# Fitting a minibinder to a DUF951 protein

A histidine wedged between two prolines marks a loop on our target, a DUF951 domain-containing protein from Clostridia. Two lysines lead into that loop, and a neighboring strand and helix add hydrophobic side chains to the site.

The target sequence: MGERLKYEVGDIVKLKKPHPCGSHEWKILRVGADFRLECTGCGHQVMMARPLVEKSTRGLRKPEEIPENGPQKLGK

The starting design, a helical minibinder of 76 residues: SRAARYREFFRRYPDAVERIARRNRSREFRRLVRRALREGSERLFREAFWWFMVMLEGYEGLLPAAARRRARRLAQ

Computed backbone of the complex, before any changes:
Amino acid sequence: MGERLKYEVGDIVKLKKPHPCGSHEWKILRVGADFRLECTGCGHQVMMARPLVEKSTRGLRKPEEIPENGPQKLGK
Amino acid sequence: SRAARYREFFRRYPDAVERIARRNRSREFRRLVRRALREGSERLFREAFWWFMVMLEGYEGLLPAAARRRARRLAQ
């Protein structure tokens, strides 16, 4: 609720405003006083100060999980 | 077109662009705006305005209320 979010490299942050490509979601490439974010829809990268990221976040989730034991479909 | 309106906004409010660029240490943002103005690209203007609005919402005391209000109208 008023808790600080824990951002980790690889997490997906959803921003309030969608990028012009249509995506709201950004992969976190670097965490710190400045973040580097990569749009999941088009690959565009931006650098944002941490306070801006925290204020703009509408959601934070882990990247798609790679299942531990292989629901990769082995269609080879 | 929206790109023409974004162009007009950036040309009319150069102080806003400058404040955003300095606040975020954003060579990327300044370079993007300059390129958009130079090339006239609708895509680049959409990118620049999106980034501007994200920063504007995150840095609430950055611009006068009138400039903020006009930017929000353009975002509609």

Every structure and every effect on binding here is a computational prediction, not a measurement. Each variant adds mutations to the best binder so far, the incumbent, and is compared with it.

## 1. What happens to binding with p.Asn24Val and p.Glu28Tyr?

Predicted binding decreases, so the starting design stays. The binder's Glu28, in helix 3, forms a salt bridge with target Arg36, while its Asn24, in helix 2, only grazes the site. The variant cannot be placed reliably on the target. Losing the charge pair may contribute, but the two mutations are not tested separately.

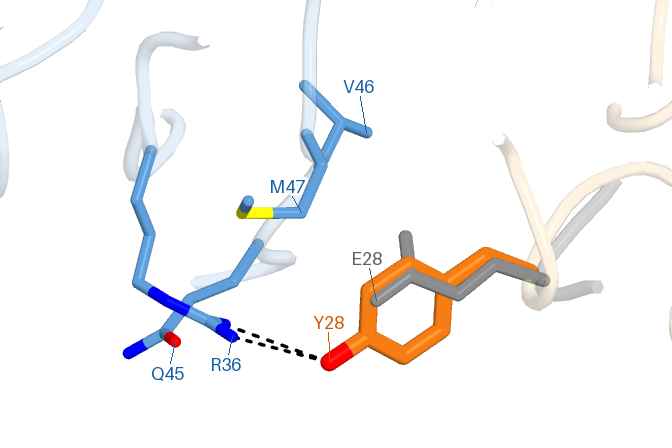
Binder mutation p.Glu28Tyr near target Arg36, Val46 and Met47, with the old side chain gray, the new one orange and target residues blue. Dashes in these pictures mark polar contacts in a single prediction; a bond that most other predictions lack is treated as absent in the text.

## 2. Do p.Val54Glu and p.Glu57Met make a weaker or stronger partner?

Much weaker, the prediction says. In the incumbent, Val54 of helix 4 rests against target Met48 and Leu52, and loop residue Glu57 pairs with target Lys17. No dependable complex emerges for the variant, plausibly because it puts a charge on a greasy patch while removing one beside a lysine.

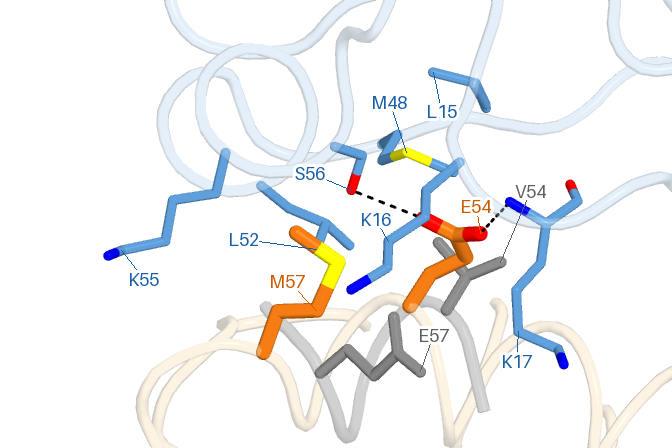
Mutations p.Val54Glu and p.Glu57Met near target Lys16, Lys17, Met48 and Leu52.

## 3. Do p.Trp51Tyr and p.Tyr59Met improve affinity?

Yes, predicted affinity improves greatly, and both mutations carry forward. In helix 4, the binder's Trp51 lies against target Val46. Tyrosine keeps that contact, reaches target Met48 and Leu52, and hydrogen-bonds to the backbone of target Met47. An aromatic ring tipped with a hydroxyl can suit both a strand's oily side chains and its polar backbone.

Meanwhile, binder loop position 59 trades contact with target Leu52 for a light brush with Lys55. The binder's Glu28 also gains contact with target Val46, and its Arg46 bonds to the backbone of target Pro20. Neither mutation can claim the gain alone.

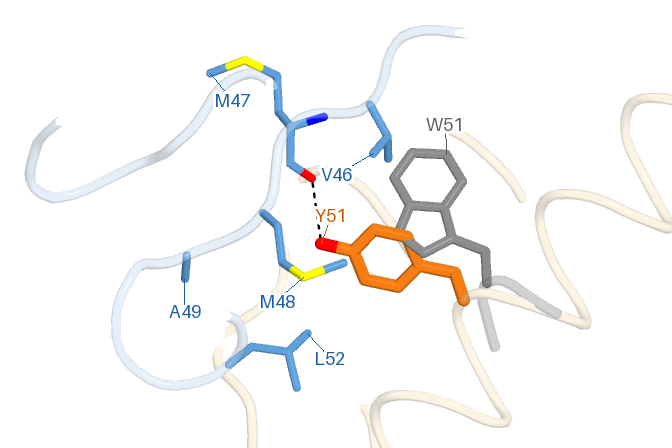
Mutation p.Trp51Tyr beside target Val46, Met47, Met48 and Leu52.

## 4. Briefly, what do p.Glu47Met and p.Trp50Ile do to binding?

They impair it severely in the prediction. Both sit in binder helix 4, where Glu47 hydrogen-bonds to target His19 and His44. The binder's Trp50 nestles among target His19, Pro20, Trp26 and Val46 and bonds to the backbone of Lys17 and Pro18. The variant's placement is uncertain, but neither new side chain is equipped to reproduce those bonds.

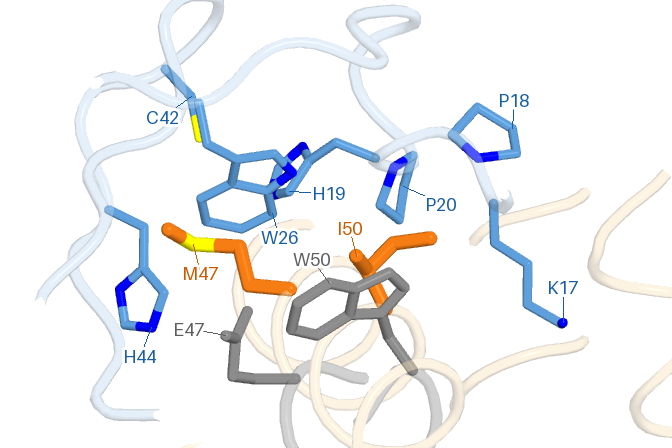
Mutations p.Glu47Met and p.Trp50Ile near target His19, Pro20, Trp26 and His44.

## 5. Would p.Asn24Asp, p.Glu28Arg and p.Glu57Ser hurt the binder's grip?

Yes, modelled binding weakens sharply, leaving no trustworthy bound structure. The incumbent's Glu57 forms salt bridges with target Lys16 and Lys17, which serine cannot do. Its Glu28 lies along target Val46 and Met47, bonding to the latter's backbone, while its Asn24 makes only glancing contact. Losing either glutamate could be costly.

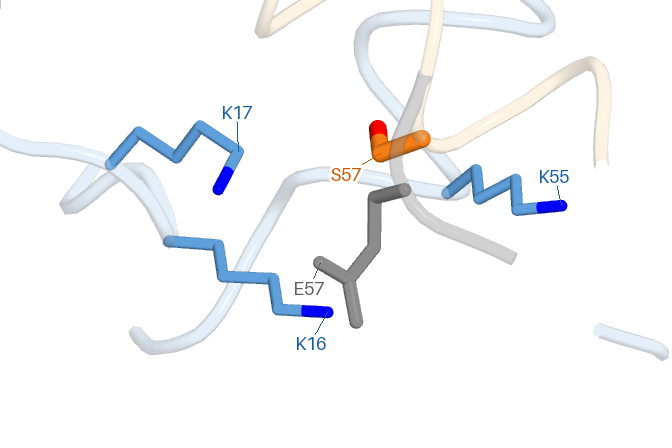
Mutation p.Glu57Ser near target Lys16, Lys17 and Lys55.

## 6. What happens if p.Trp50Tyr and p.Met55Phe are introduced?

Computed binding falls steeply, and the variant finds no clear position on the target. Tyrosine is aromatic, but may not match the way binder Trp50 both covers the histidine loop and bonds to its backbone. Further along helix 4, a rigid ring replaces the flexible Met55 that leans on target Leu52. Either could spoil the fit.

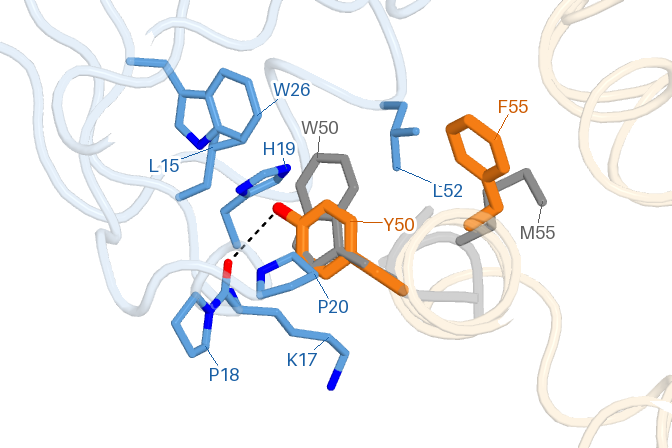
Mutations p.Trp50Tyr and p.Met55Phe near target His19, Pro20, Trp26 and Leu52.

## 7. Is the variant with p.Arg5Leu, p.Ala16Pro and p.Ala66Glu a weaker or stronger partner?

Stronger, it appears from the prediction, and all three mutations join the incumbent. They lie in binder helices 1, 2 and 5, with no lasting target contact before or after. The binder's Arg46 even loses its bond to the backbone of target Pro20. The contacts don't explain this gain.

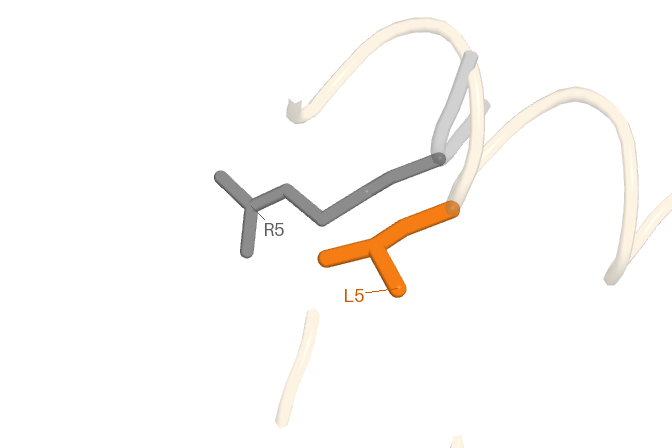
Mutation p.Arg5Leu, with no target residue close enough to draw.

## 8. Does affinity improve with p.Asn24Asp, p.Met53Thr and p.Glu57Phe?

No, predicted affinity drops a long way. The incumbent's Met53, in helix 4, sits against target Lys17, its Glu57 pairs with target Lys16, and its Asn24 remains peripheral. The variant has no reliable docking arrangement, but a shorter side chain at 53 and an uncharged ring at 57 probably serve those lysines poorly.

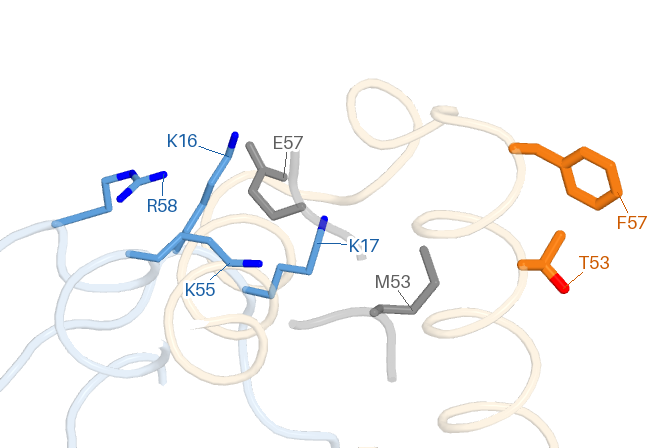
Mutations p.Met53Thr and p.Glu57Phe, laid onto the incumbent's pose, near target Lys16, Lys17, Lys55 and Arg58.

## 9. In short, how do p.Glu28Gln and p.Glu47Tyr affect binding?

They are predicted to impair it badly, and where the variant would sit is unclear. Glutamine keeps roughly the shape of binder Glu28, which contacts target Met47, but drops the charge. Tyrosine is the more drastic change, putting a bulky ring where the binder's Glu47 bonds to target His19 and His44.

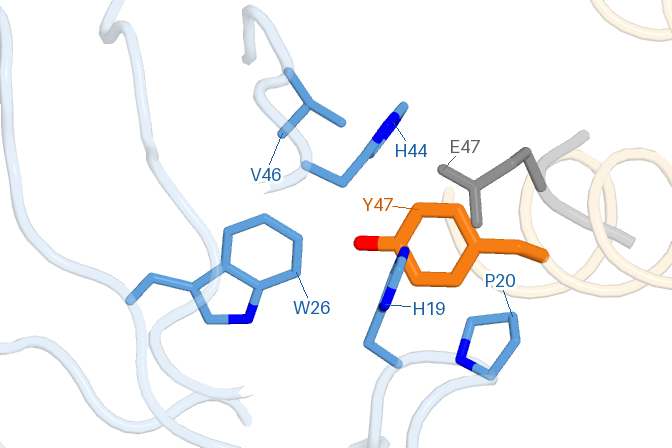
Mutation p.Glu47Tyr, laid onto the incumbent's pose, near target His19, Trp26 and His44.

## 10. Would p.Arg25Lys and p.Glu47Lys loosen the binder's hold?

Yes, modelled binding is far weaker. Binder loop position 25 skims target Ala49 either way, though it loses a faint touch on Pro51. The binder's new Lys47 still contacts and bonds to target His44, but lets go of His19. This suggests that the histidine pair is better served by an acid than by a long, positive side chain.

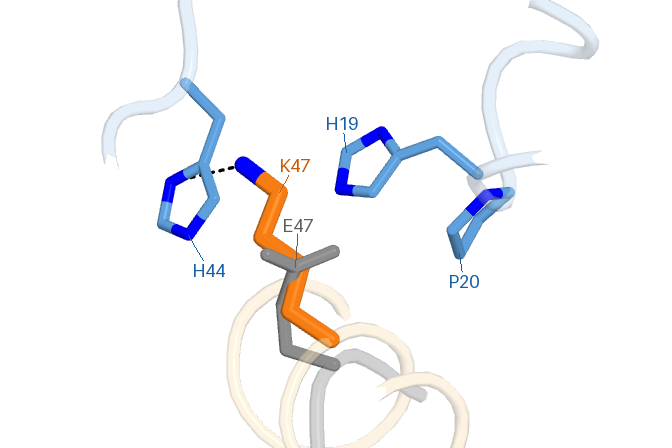
Mutation p.Glu47Lys beside target His19, Pro20 and His44.

## 11. How does binding respond to p.Arg25Met and p.Arg46Gly?

Predicted binding decreases greatly. Both binder arginines make only slight contact, Arg25 with target Ala49 and Pro51, and Arg46 with target Pro20. Effects appear elsewhere: binder Tyr51 shifts from target Leu52 to Val46, binder Val54 gains target Met48, and binder Glu57 loses its backbone bond to target Lys55. Glycine may loosen helix 4, though these shifts don't fully explain so large a loss.

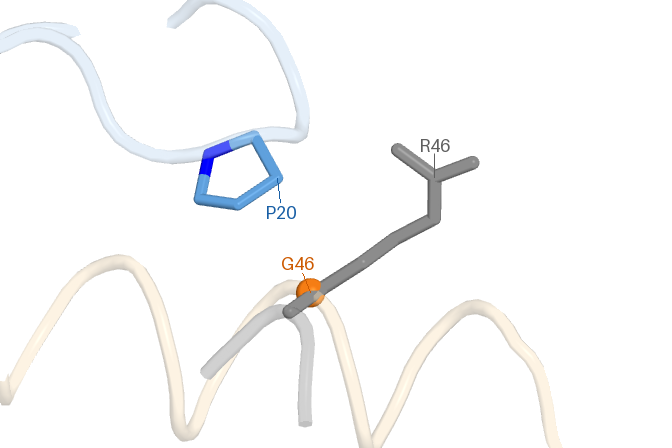
Mutation p.Arg46Gly beside target Pro20.

## 12. Is the binder a weaker or stronger partner with p.Trp50Phe, p.Met53Trp and p.Met55Leu?

Far weaker, by the computation. Much of the interface survives: binder Trp53 keeps contact with target Lys17 and adds a backbone bond, while binder Leu55 preserves methionine's contacts. The binder's Phe50 still lies against target His19, Pro20 and Trp26, but the bonds to the backbone of Lys17 and Pro18 are gone. Phenylalanine lacks tryptophan's ring NH, so packing alone may not be enough here.

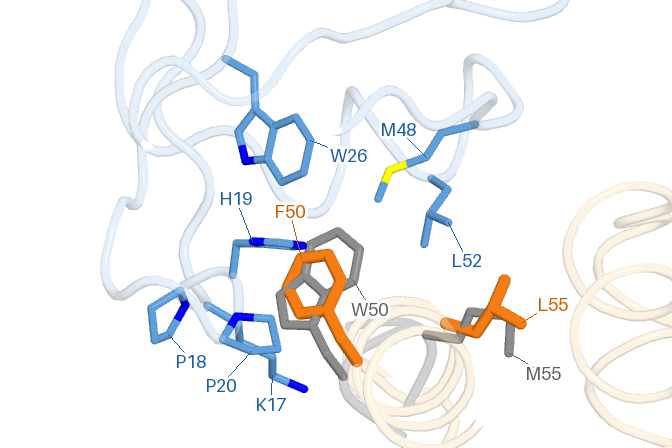
Mutations p.Trp50Phe and p.Met55Leu near target Pro18, His19, Trp26, Met48 and Leu52.

## 13. Can p.Glu47Gln, p.Trp50Leu and p.Tyr51Trp raise affinity?

No, expected affinity drops sharply, with no convincing complex. All three original binder residues make hydrogen bonds: Glu47 to the target's histidines, Trp50 to its loop backbone and Tyr51 to its strand backbone. Glutamine removes a charge, and leucine removes both a ring and a hydrogen-bond donor, but the blame cannot be divided.

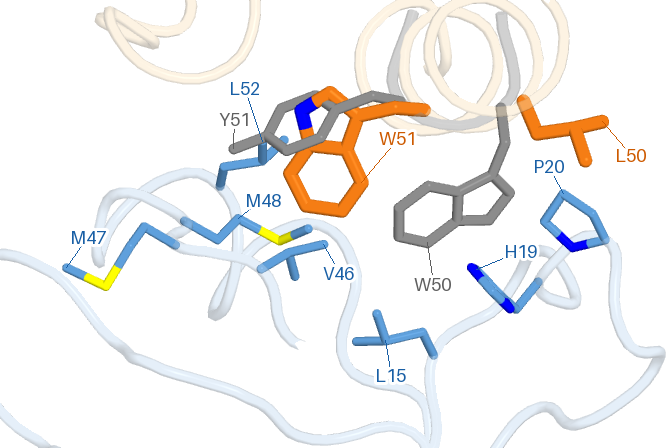
Mutations p.Trp50Leu and p.Tyr51Trp, laid onto the incumbent's pose, near target His19, Pro20, Val46 and Met48.

## 14. Would p.Tyr51Trp and p.Arg72Lys hurt the grip?

No, predicted binding holds about steady, and the incumbent stays. Binder Trp51 returns to target Val46, giving up Met48, Leu52 and the Met47 backbone bond. Position 72, in binder helix 5, makes no sustained contact either way. New contacts may compensate, as binder Trp50 meets target Lys17 and binder Glu57 pairs with target Arg58. This cautions against crediting tyrosine alone for the gain in variant 3.

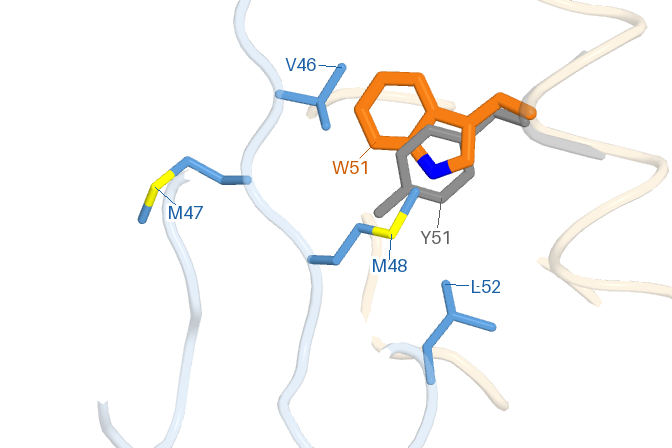
Mutation p.Tyr51Trp beside target Val46, Met47, Met48 and Leu52.

## 15. What do p.Glu47Asp, p.Tyr51Phe and p.Glu57Asp mean for binding?

Computed binding stays roughly put, and the mutations are not kept. Binder Asp47 bonds to target His19 and still touches His44, while binder Asp57 retains the salt bridge to target Lys16. The binder's Phe51 keeps target Met48 but loses Leu52 and the Met47 backbone bond. Shorter acids seem acceptable, and the tyrosine hydroxyl looks dispensable in this combination.

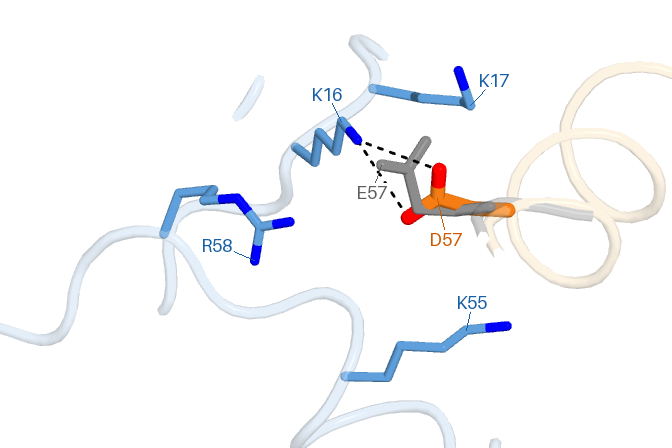
Mutation p.Glu57Asp near target Lys16, Lys17, Lys55 and Arg58.

## 16. Do p.Val17Ile, p.Ser26Gly and p.Arg46Gln give a weaker or stronger partner?

Stronger, according to the prediction, and this variant becomes the incumbent. Binder Gln46 settles against target Pro20, which arginine only brushed, and binder Val54 gains contact with target Lys17. Binder positions 17, in helix 2, and 26, in a loop, have no persistent target contact. A closer fit to the target's loop may help, though no single mutation is isolated.

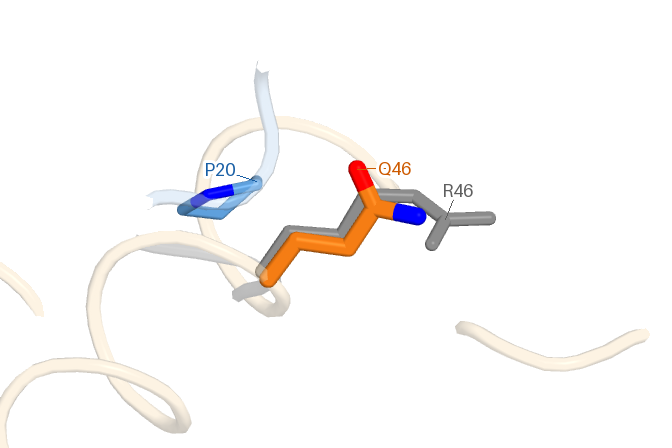
Mutation p.Arg46Gln beside target Pro20.

## 17. Is affinity improved by p.Arg43Ser, p.Glu47Leu and p.Val54His?

No, predicted affinity falls heavily. Position 43, in binder helix 4, stays out of steady contact, but binder Leu47 loses the bonds to target His19 and His44. The binder's His54 leaves target Met48 and Leu52 to lie among Leu15, Lys16, Lys17 and Ser56, bonding to the last. Binder Trp50 gains packing but loses its bond to target Pro18. The new contacts apparently cannot replace the old.

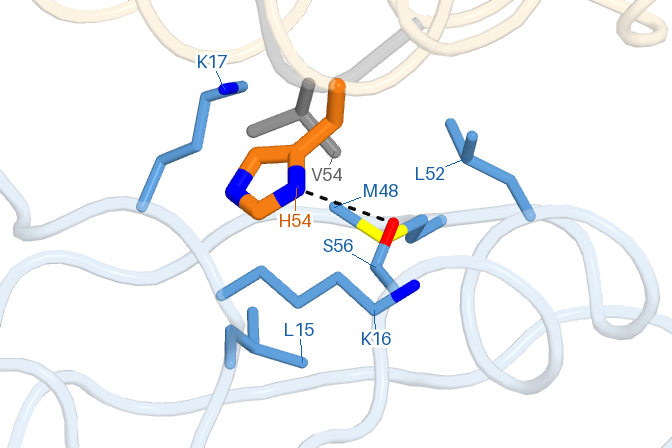
Mutation p.Val54His among target Leu15, Lys17, Met48, Leu52 and Ser56.

## What this target wants from a binder

The best design is variant 16, predicted to bind far better than the start, with a confidently modelled interface. It carries p.Arg5Leu, p.Ala16Pro, p.Val17Ile, p.Ser26Gly, p.Arg46Gln, p.Trp51Tyr, p.Tyr59Met and p.Ala66Glu.

Its sequence: SRAALYREFFRRYPDPIERIARRNRGREFRRLVRRALREGSERLFQEAFWYFMVMLEGMEGLLPAEARRRARRLAQ

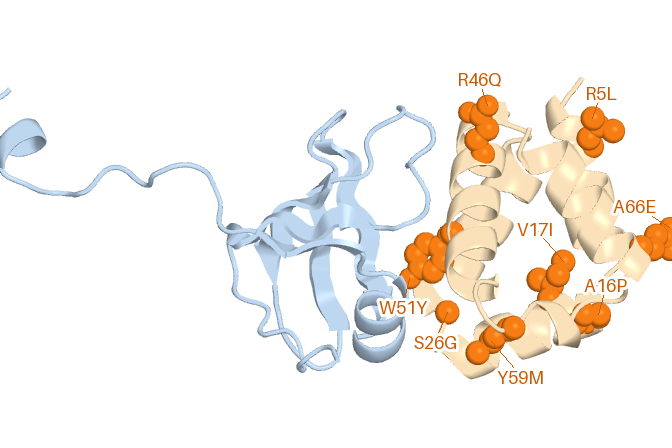
The final complex, with the target pale blue, the binder pale orange and side chains that differ from the start as orange spheres.

Binder helix 4 and the loop after it carry most of the interface. Since every variant combines mutations, the preferences at single positions are inferences.

The predictions favor tryptophan at binder position 50, covering target His19, Pro20 and Trp26 while bonding to the loop backbone. They also favor acids at binder positions 47, facing target His19 and His44, and 57, facing target Lys16. Aspartate is tolerated at both, but every variant that loses either acid, or the tryptophan, fares far worse.

Against target Met48 and Leu52, the predictions favor a hydrophobic binder face: an aromatic ring at 51, where tyrosine, phenylalanine and tryptophan all appear workable, valine at 54 and methionine at 55. At the rim, they favor keeping the binder's Asn24, Arg25 and Glu28, with glutamine at 46. They argue against glycine at that helical position, against charged or polar residues at 54, and against trading the hydrogen bonds at 47 and 50 for packing alone.